Client: The target is a winged helix-turn-helix transcriptional regulator from Candidatus Borkfalkia.

Target sequence: MRAIRLESMQNLHVAELNVLVILIDRLGTESKRLDYAELAEELGYSRNTIKYNIDKLAEAGLISKAGGKLTVIQDIFVEMPTG

Starting binder: PLRLYIILFRSALSIASSRRSSRRALRIALKLLQAAIRIYREAKDRDPEEIVEEIREKFEEVLEEYGDDVDVDVIVEVDKDGEIYVRIKPSPRD

Predicted starting complex, target first:
């Protein structure tokens, strides 16, 4: 079971946080293209806002953009015991 | 030293079925996550059990806005080391 440390997210602006969460939900551990217009509709943002926040997350090292595909950087996850 | 971890589970509904259900579950999860972050920021030197109860109470307030038809399962726990785990996952729906 994977968890995200709150410390990794606590310094993000709300829009960055919301975009990161939807990326984790859509991508999991995969690398794939996502439709920014669909993400924008889901969050109630403009397409440009999605693009801007994806770029900010990439600058922060939380996601990777390569070849038009997005990937969540797995270092933000921690393996947690079920307990 | 208080540590709080968020566990988000991938929804089976987001892969296979209605986008409307997936979108609502995501919005609820985001509201819960934001509430947990706010409580965490304000509570760093407090007793973990008090923090857990505050998070549970806030989660109940948030979820009541959605009535009986909630697309999200939430569990808040404290482990033996005093670390808090918040599990937020979309529920399956028919």
């Amino acid at each position: 079971m994977r968890a995200i440390r709150l410390e990794s997210m606590q310094n993000l602006h709300v829009a960055e946080l919301n975009v990161l969460v939807i990326l984790i939900d859509r991508l999991g551990t995969e690398s794939k293209r996502l439709d920014y217009a669909e993400l924008a509709e889901e969050l109630g943002y403009s397409r440009n806002t999605i693009k801007y926040n994806i770029d900010k997350l990439a600058e922060a090292g939380l996601i990777s953009k390569a070849g038009g595909k997005l990937t969540v950087i797995q270092d933000i996850f921690v393996e947690m015991p079920t307990g | 030293p208080l540590r709080l971890y968020i566990i988000l589970f991938r929804s089976a509904l987001s892969i296979a079925s209605s986008r409307r259900s997936s979108r609502r579950a995501l919005r609820i999860a985001l509201k819960l996550l934001q509430a947990a972050i706010r409580i965490y920021r304000e509570a760093k030197d407090r007793d973990p059990e008090e923090i857990v109860e505050e998070i549970r109470e806030k989660f109940e307030e948030v979820l009541e806005e959605y009535g009986d038809d909630v697309d999200v399962d939430v569990i808040v726990e404290v482990d033996k080391d005093g670390e808090i785990y918040v599990r937020i996952k979309p529920s399956p729906r028919d």

Consultant: Every structure and binding outcome here is computed, not measured.

Client: What do L30→V and R41→Q do? In the binder's second helix, L30 touches target N18 and V21, while R41 grazes target Q10.

Consultant: Affinity is expected to stay about the same, so the starting binder remains our reference. V30 keeps both partners and adds target L17, and Q41 hydrogen-bonds to the backbone of target Q10. Losses elsewhere, including binder Q34's hydrogen bond to target N18, may offset these gains.

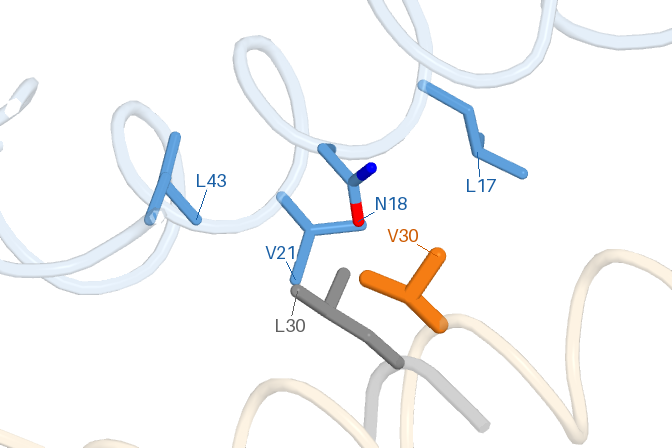
L30→V beside target L17, N18 and V21, with the old side chain gray, the new one orange and target residues blue. The close-ups each come from a single predicted structure, whose polar contacts are dashed; a bond that most other predictions lack is treated as absent in the text.

Client: And L26→F, E83→D and Y85→F? Binder L26 meets target I22, Y85 meets target M80, and E83 has no lasting partner.

Consultant: Predicted affinity is essentially unchanged, and the reference stands. The larger F26 also reaches target V21, while D83 stays free. F85 retains target M80, suggesting that this contact needs no hydroxyl.

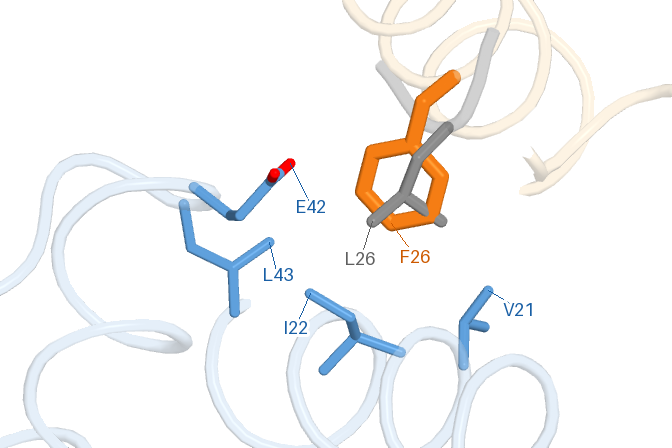
L26→F near target V21, I22, E42 and L43.

Client: What about L8→W, L33→W and I84→V? Binder loop residue L8 touches target V21, helix residue L33 touches target L17, and I84 makes no regular contact.

Consultant: This variant is expected to enhance affinity and becomes the reference. W8 spans target V21 and D25, W33 trades target L17 for I4, L6, M9 and V21, and binder R10 gains a salt bridge to target D25. The big rings probably cover more nonpolar surface, though neither can be credited alone.

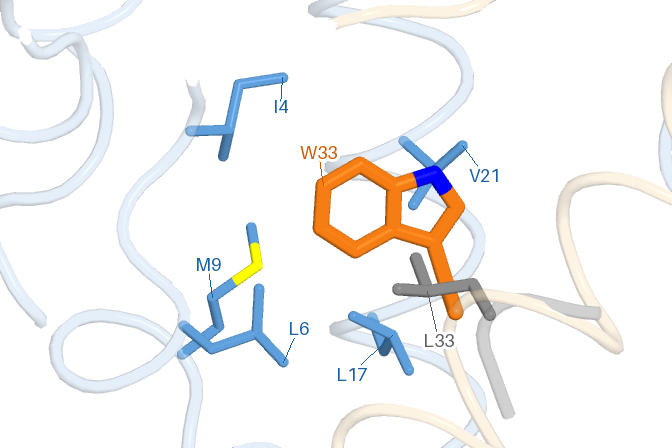
L33→W among target I4, L6, M9, L17 and V21.

Client: How do E77→L and Y85→F fare? On the binder's strands, E77 has no steady partner and Y85 rests against target A3 and M80.

Consultant: They are expected to reduce affinity and are dropped. The binder shifts, with L77 on target M80 and F85 on target I4, R5 and V78. Binder V84 replaces L4 as backbone partner of target L6, possibly a poorer strand pairing.

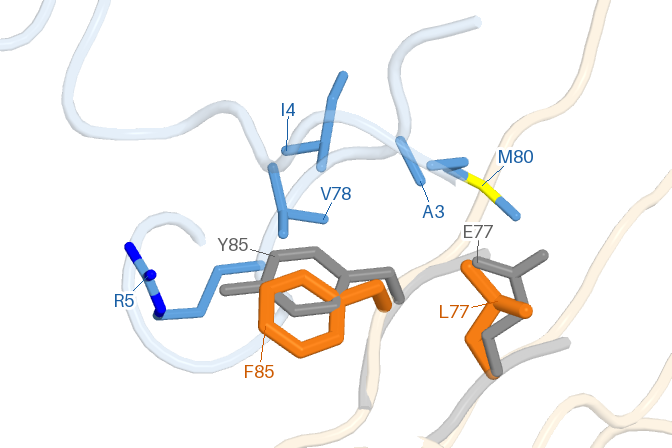
Y85→F and E77→L near target I4, R5, V78 and M80, with the old binder overlaid on the new pose.

Client: What about L4→A and Y40→W? Binder L4 both touches target L6 and pairs with its backbone; Y40 lies against target L6, E7 and Q10.

Consultant: Together they are expected to reduce affinity sharply, so neither is kept. Both positions retain their partners, and W40 even hydrogen-bonds to target Q10. Binder Y85 loses target A3, but the contacts hardly explain so large a drop.

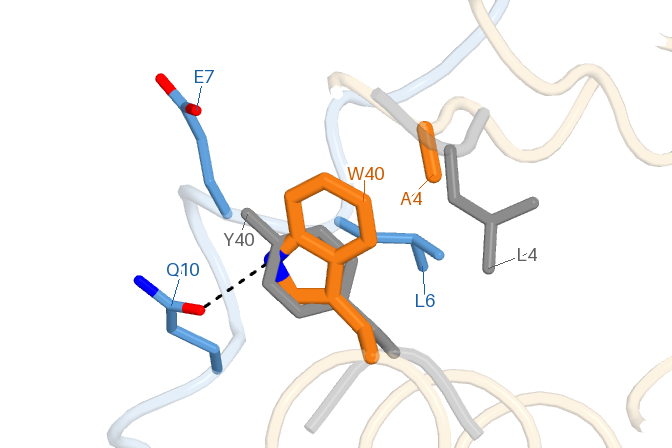
Y40→W and L4→A beside target L6, E7 and Q10.

Client: And L26→F, W33→M and Y85→F? Binder L26 currently touches target I22 and E42; W33 covers target I4, L6, M9 and V21; Y85 meets target A3 and M80.

Consultant: This set is expected to enhance affinity greatly, making it the reference. F26 spreads across target V21, I22, D25, E42 and L43, while M33 keeps only target L6 and F85 only target M80. F26 and F85 made no difference earlier alongside D83, so context seems to matter. Perhaps flexible M33, with W8 present, lets the F26 ring settle better.

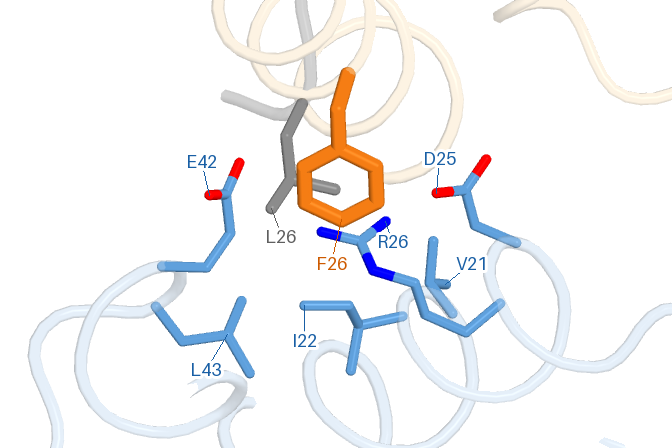
L26→F against target V21, I22, D25, E42 and L43.

Client: What of E77→L and E83→D? Neither binder glutamate holds a target contact.

Consultant: The pair is expected to enhance affinity and joins the reference. Neither new residue engages the target steadily, although binder R41 now leans on target Q10 and binder R87 on target M1. Any benefit looks indirect and may depend on background, since L77 also appeared in a losing variant.

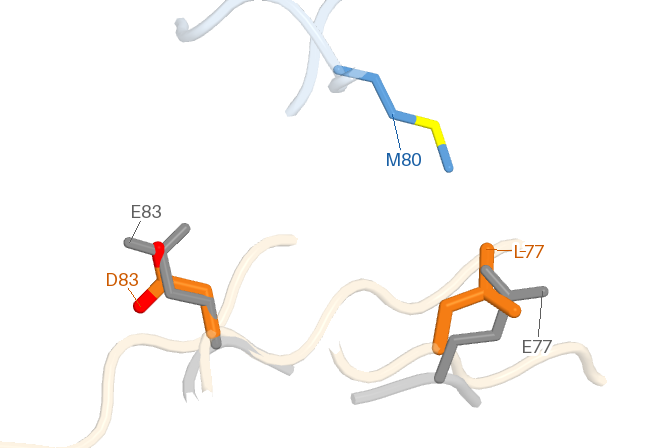
E77→L and E83→D, shown with target M80.

Client: How about Y5→I, I37→V and R56→A? Binder Y5 hydrogen-bonds to target R5 and touches target V78; I37 meets target L6, M9 and L17; R56 has no partner.

Consultant: These are expected to reduce affinity severely, and the reference holds. I5 disengages, V37 loses target L6, and the binder shifts, breaking its backbone bonds to target I4 and L6. The tyrosine may help align that strand, though its role is not isolated.

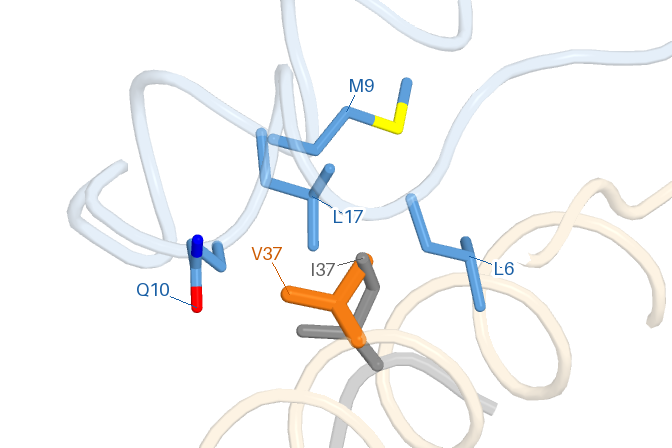
I37→V near target L6, M9, Q10 and L17.

Client: Suppose I37→V comes with E65→K and R87→H? Binder I37 has those same partners, E65 has none, and R87 touches target M1.

Consultant: That is expected to reduce affinity, so it is set aside. V37 keeps its partners, but H87 loses target M1, and binder M33 moves from target L6 to V21. Shorter side chains at 37 and 87 may fit less snugly.

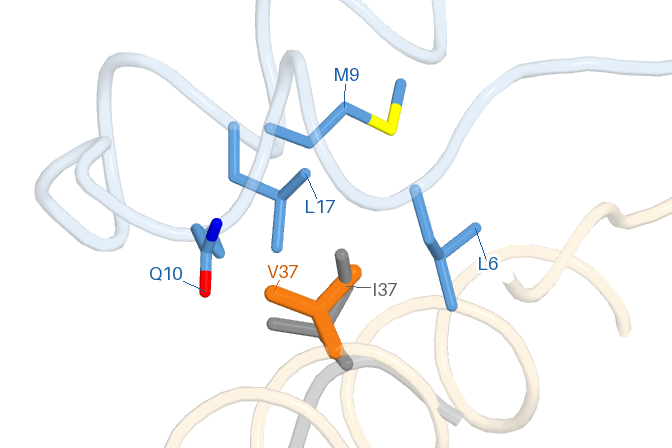
I37→V with target L6, M9, Q10 and L17.

Client: What about L2→I, W8→I and R87→H? Binder L2 is unengaged, R87 meets target M1, and W8 covers target I4, V21 and D25, hydrogen-bonding to the aspartate.

Consultant: The variant is expected to reduce affinity greatly and is discarded. No reliable bound arrangement emerges. Isoleucine lacks tryptophan's broad face and ring NH, a plausible cause, but the other mutations may contribute.

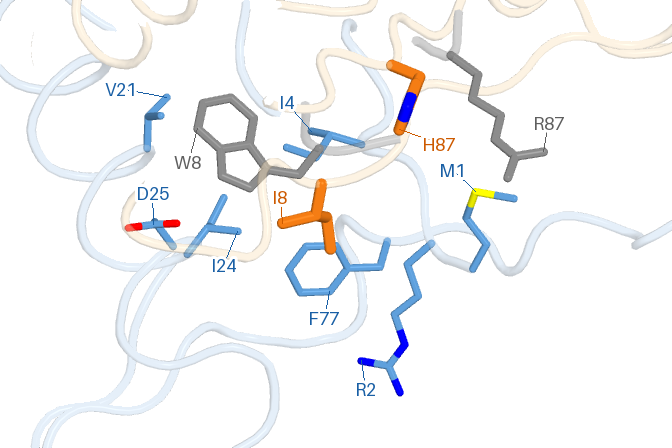
W8→I and R87→H with target M1, I4, V21 and D25.

Client: And I6→E, F26→K and R87→M? Binder I6 pairs with target I4's backbone and touches target L6, F26 covers the patch around target I22, and R87 meets target M1.

Consultant: Expected affinity is steeply reduced, leaving the reference in place. The binder cannot be placed with confidence. Putting charges at two hydrophobic contacts is probably costly, even with acidic target residues near position 26.

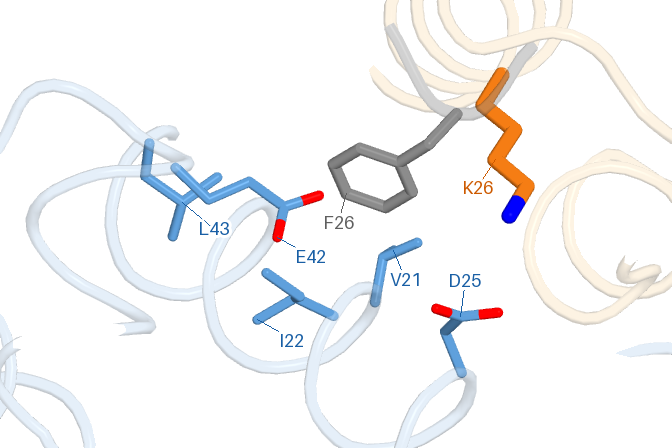
F26→K beside target V21, I22, D25, E42 and L43.

Client: What if those same binder residues, F26 and R87, undergo F26→Y and R87→M?

Consultant: This too is expected to reduce affinity greatly and is not adopted. There is no trustworthy complex to inspect. Tyrosine's hydroxyl may be hard to bury there, but R87→M accompanies both replacements of F26 and could share the blame.

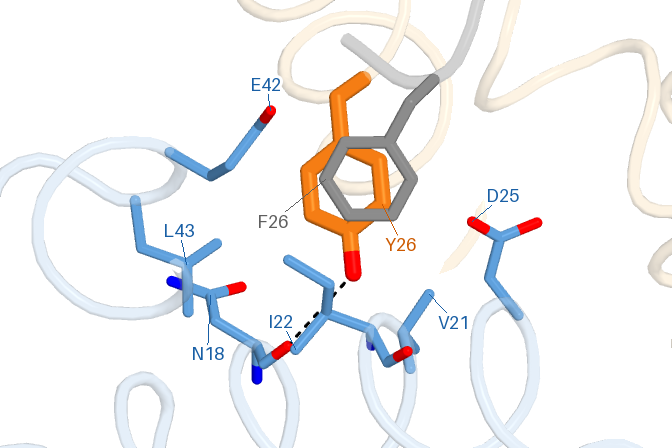
F26→Y near target N18, V21, I22, D25 and L43.

Client: How about R3→Q, R23→E and Q34→I? Binder R3 brushes target E7, R23 skims target E41 and E42, and Q34 hydrogen-bonds to target N18.

Consultant: They are expected to reduce affinity drastically, so none carries forward. The binding geometry is uncertain. E23 might repel the target's glutamates, and isoleucine cannot supply glutamine's side-chain hydrogen bond.

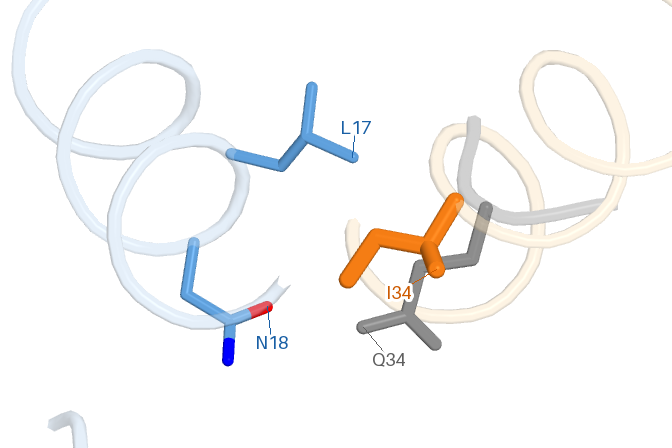
Q34→I beside target L17 and N18.

Client: What do L4→F and Y5→K do? In the binder's first strand, L4 pairs with target L6, and Y5 lies against target R5 and V78.

Consultant: A large reduction in affinity is expected, and the reference stays. The binder moves: F4 meets target P81, K5 finds no partner, and the backbone bonds to target I4 and L6 vanish. Extra bulk at 4 or loss of the ring at 5 may unseat the strand.

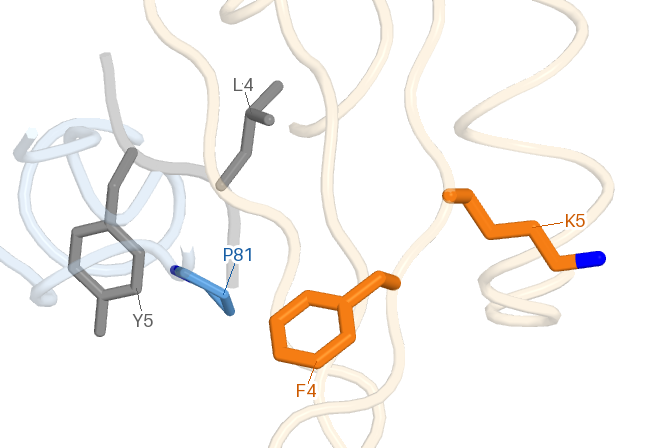
L4→F and Y5→K with target P81, the old binder overlaid on the new pose.

Client: And A12→G and D71→N? These sit in the binder's first helix and a loop, neither with a regular target contact.

Consultant: They are expected to reduce affinity strongly and are left out. Neither gains a partner. Elsewhere, binder M33 loses target L6, while binder R23 and L77 gain target E41 and M80, respectively. That scarcely explains the result; glycine may destabilize the helix.

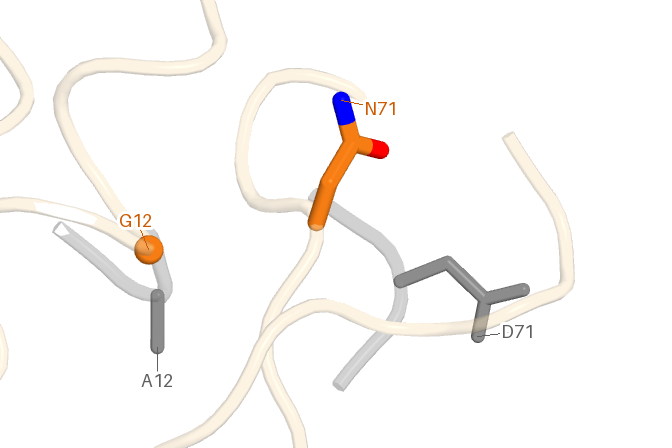
A12→G and D71→N, with no target residue close enough to draw.

Client: What about L4→F, Y5→S and Y40→R? Binder L4 and Y5 hold target R5, L6 and V78, while Y40 touches target L6, E7 and Q10.

Consultant: The combination is expected to reduce affinity greatly and is rejected. R40 forms a salt bridge with target E7, but the binder shifts, F4 moves to target P81, and S5 disengages. Losing the first strand's backbone pairing probably outweighs the new attraction.

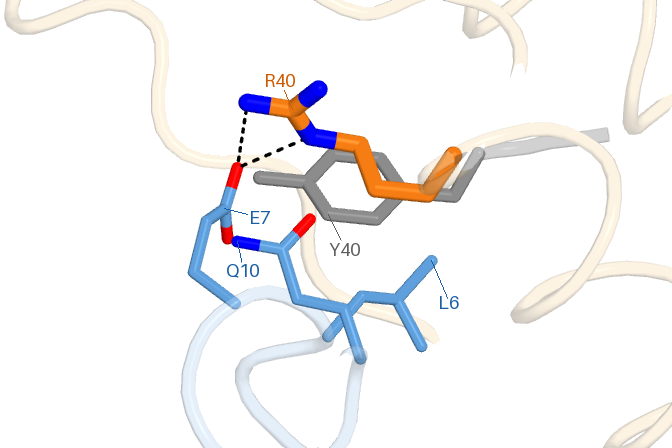
Y40→R beside target L6, E7 and Q10.

Client: Which design comes out best?

Consultant: The reference carrying L8→W, L26→F, L33→M, E77→L, E83→D, I84→V and Y85→F, which together are expected to enhance affinity greatly over the start.

Its sequence: PLRLYIIWFRSALSIASSRRSSRRAFRIALKLMQAAIRIYREAKDRDPEEIVEEIREKFEEVLEEYGDDVDVDVIVLVDKDGDVFVRIKPSPRD

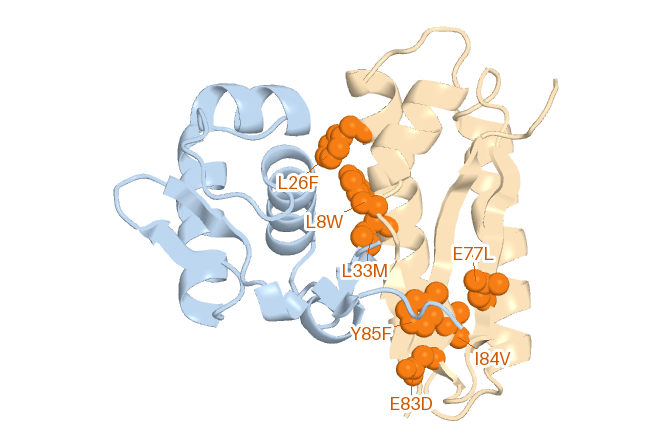
The final complex, with the target pale blue, the binder pale orange and side chains that differ from the start as orange spheres.

Client: So what does this target want from a binder?

Consultant: The predictions favor a strand, binder L4, Y5 and I6, paired with the backbone of target I4 and L6. They also favor aromatic binder residues W8 and F26 around target V21 and D25, nonpolar M33 and I37 with Y40 on target L6, and F85 on target M80. Polar links run from binder R10 to target D25 and from binder Q34 to target N18, while binder R87 rests on target M1.

They disfavor disturbing that strand, putting charged or polar groups at binder positions 6 and 26, shrinking W8, replacing R87, facing target E41 and E42 with an acid, or adding glycine to the first helix. Because the mutations came in groups, each of these preferences remains an inference.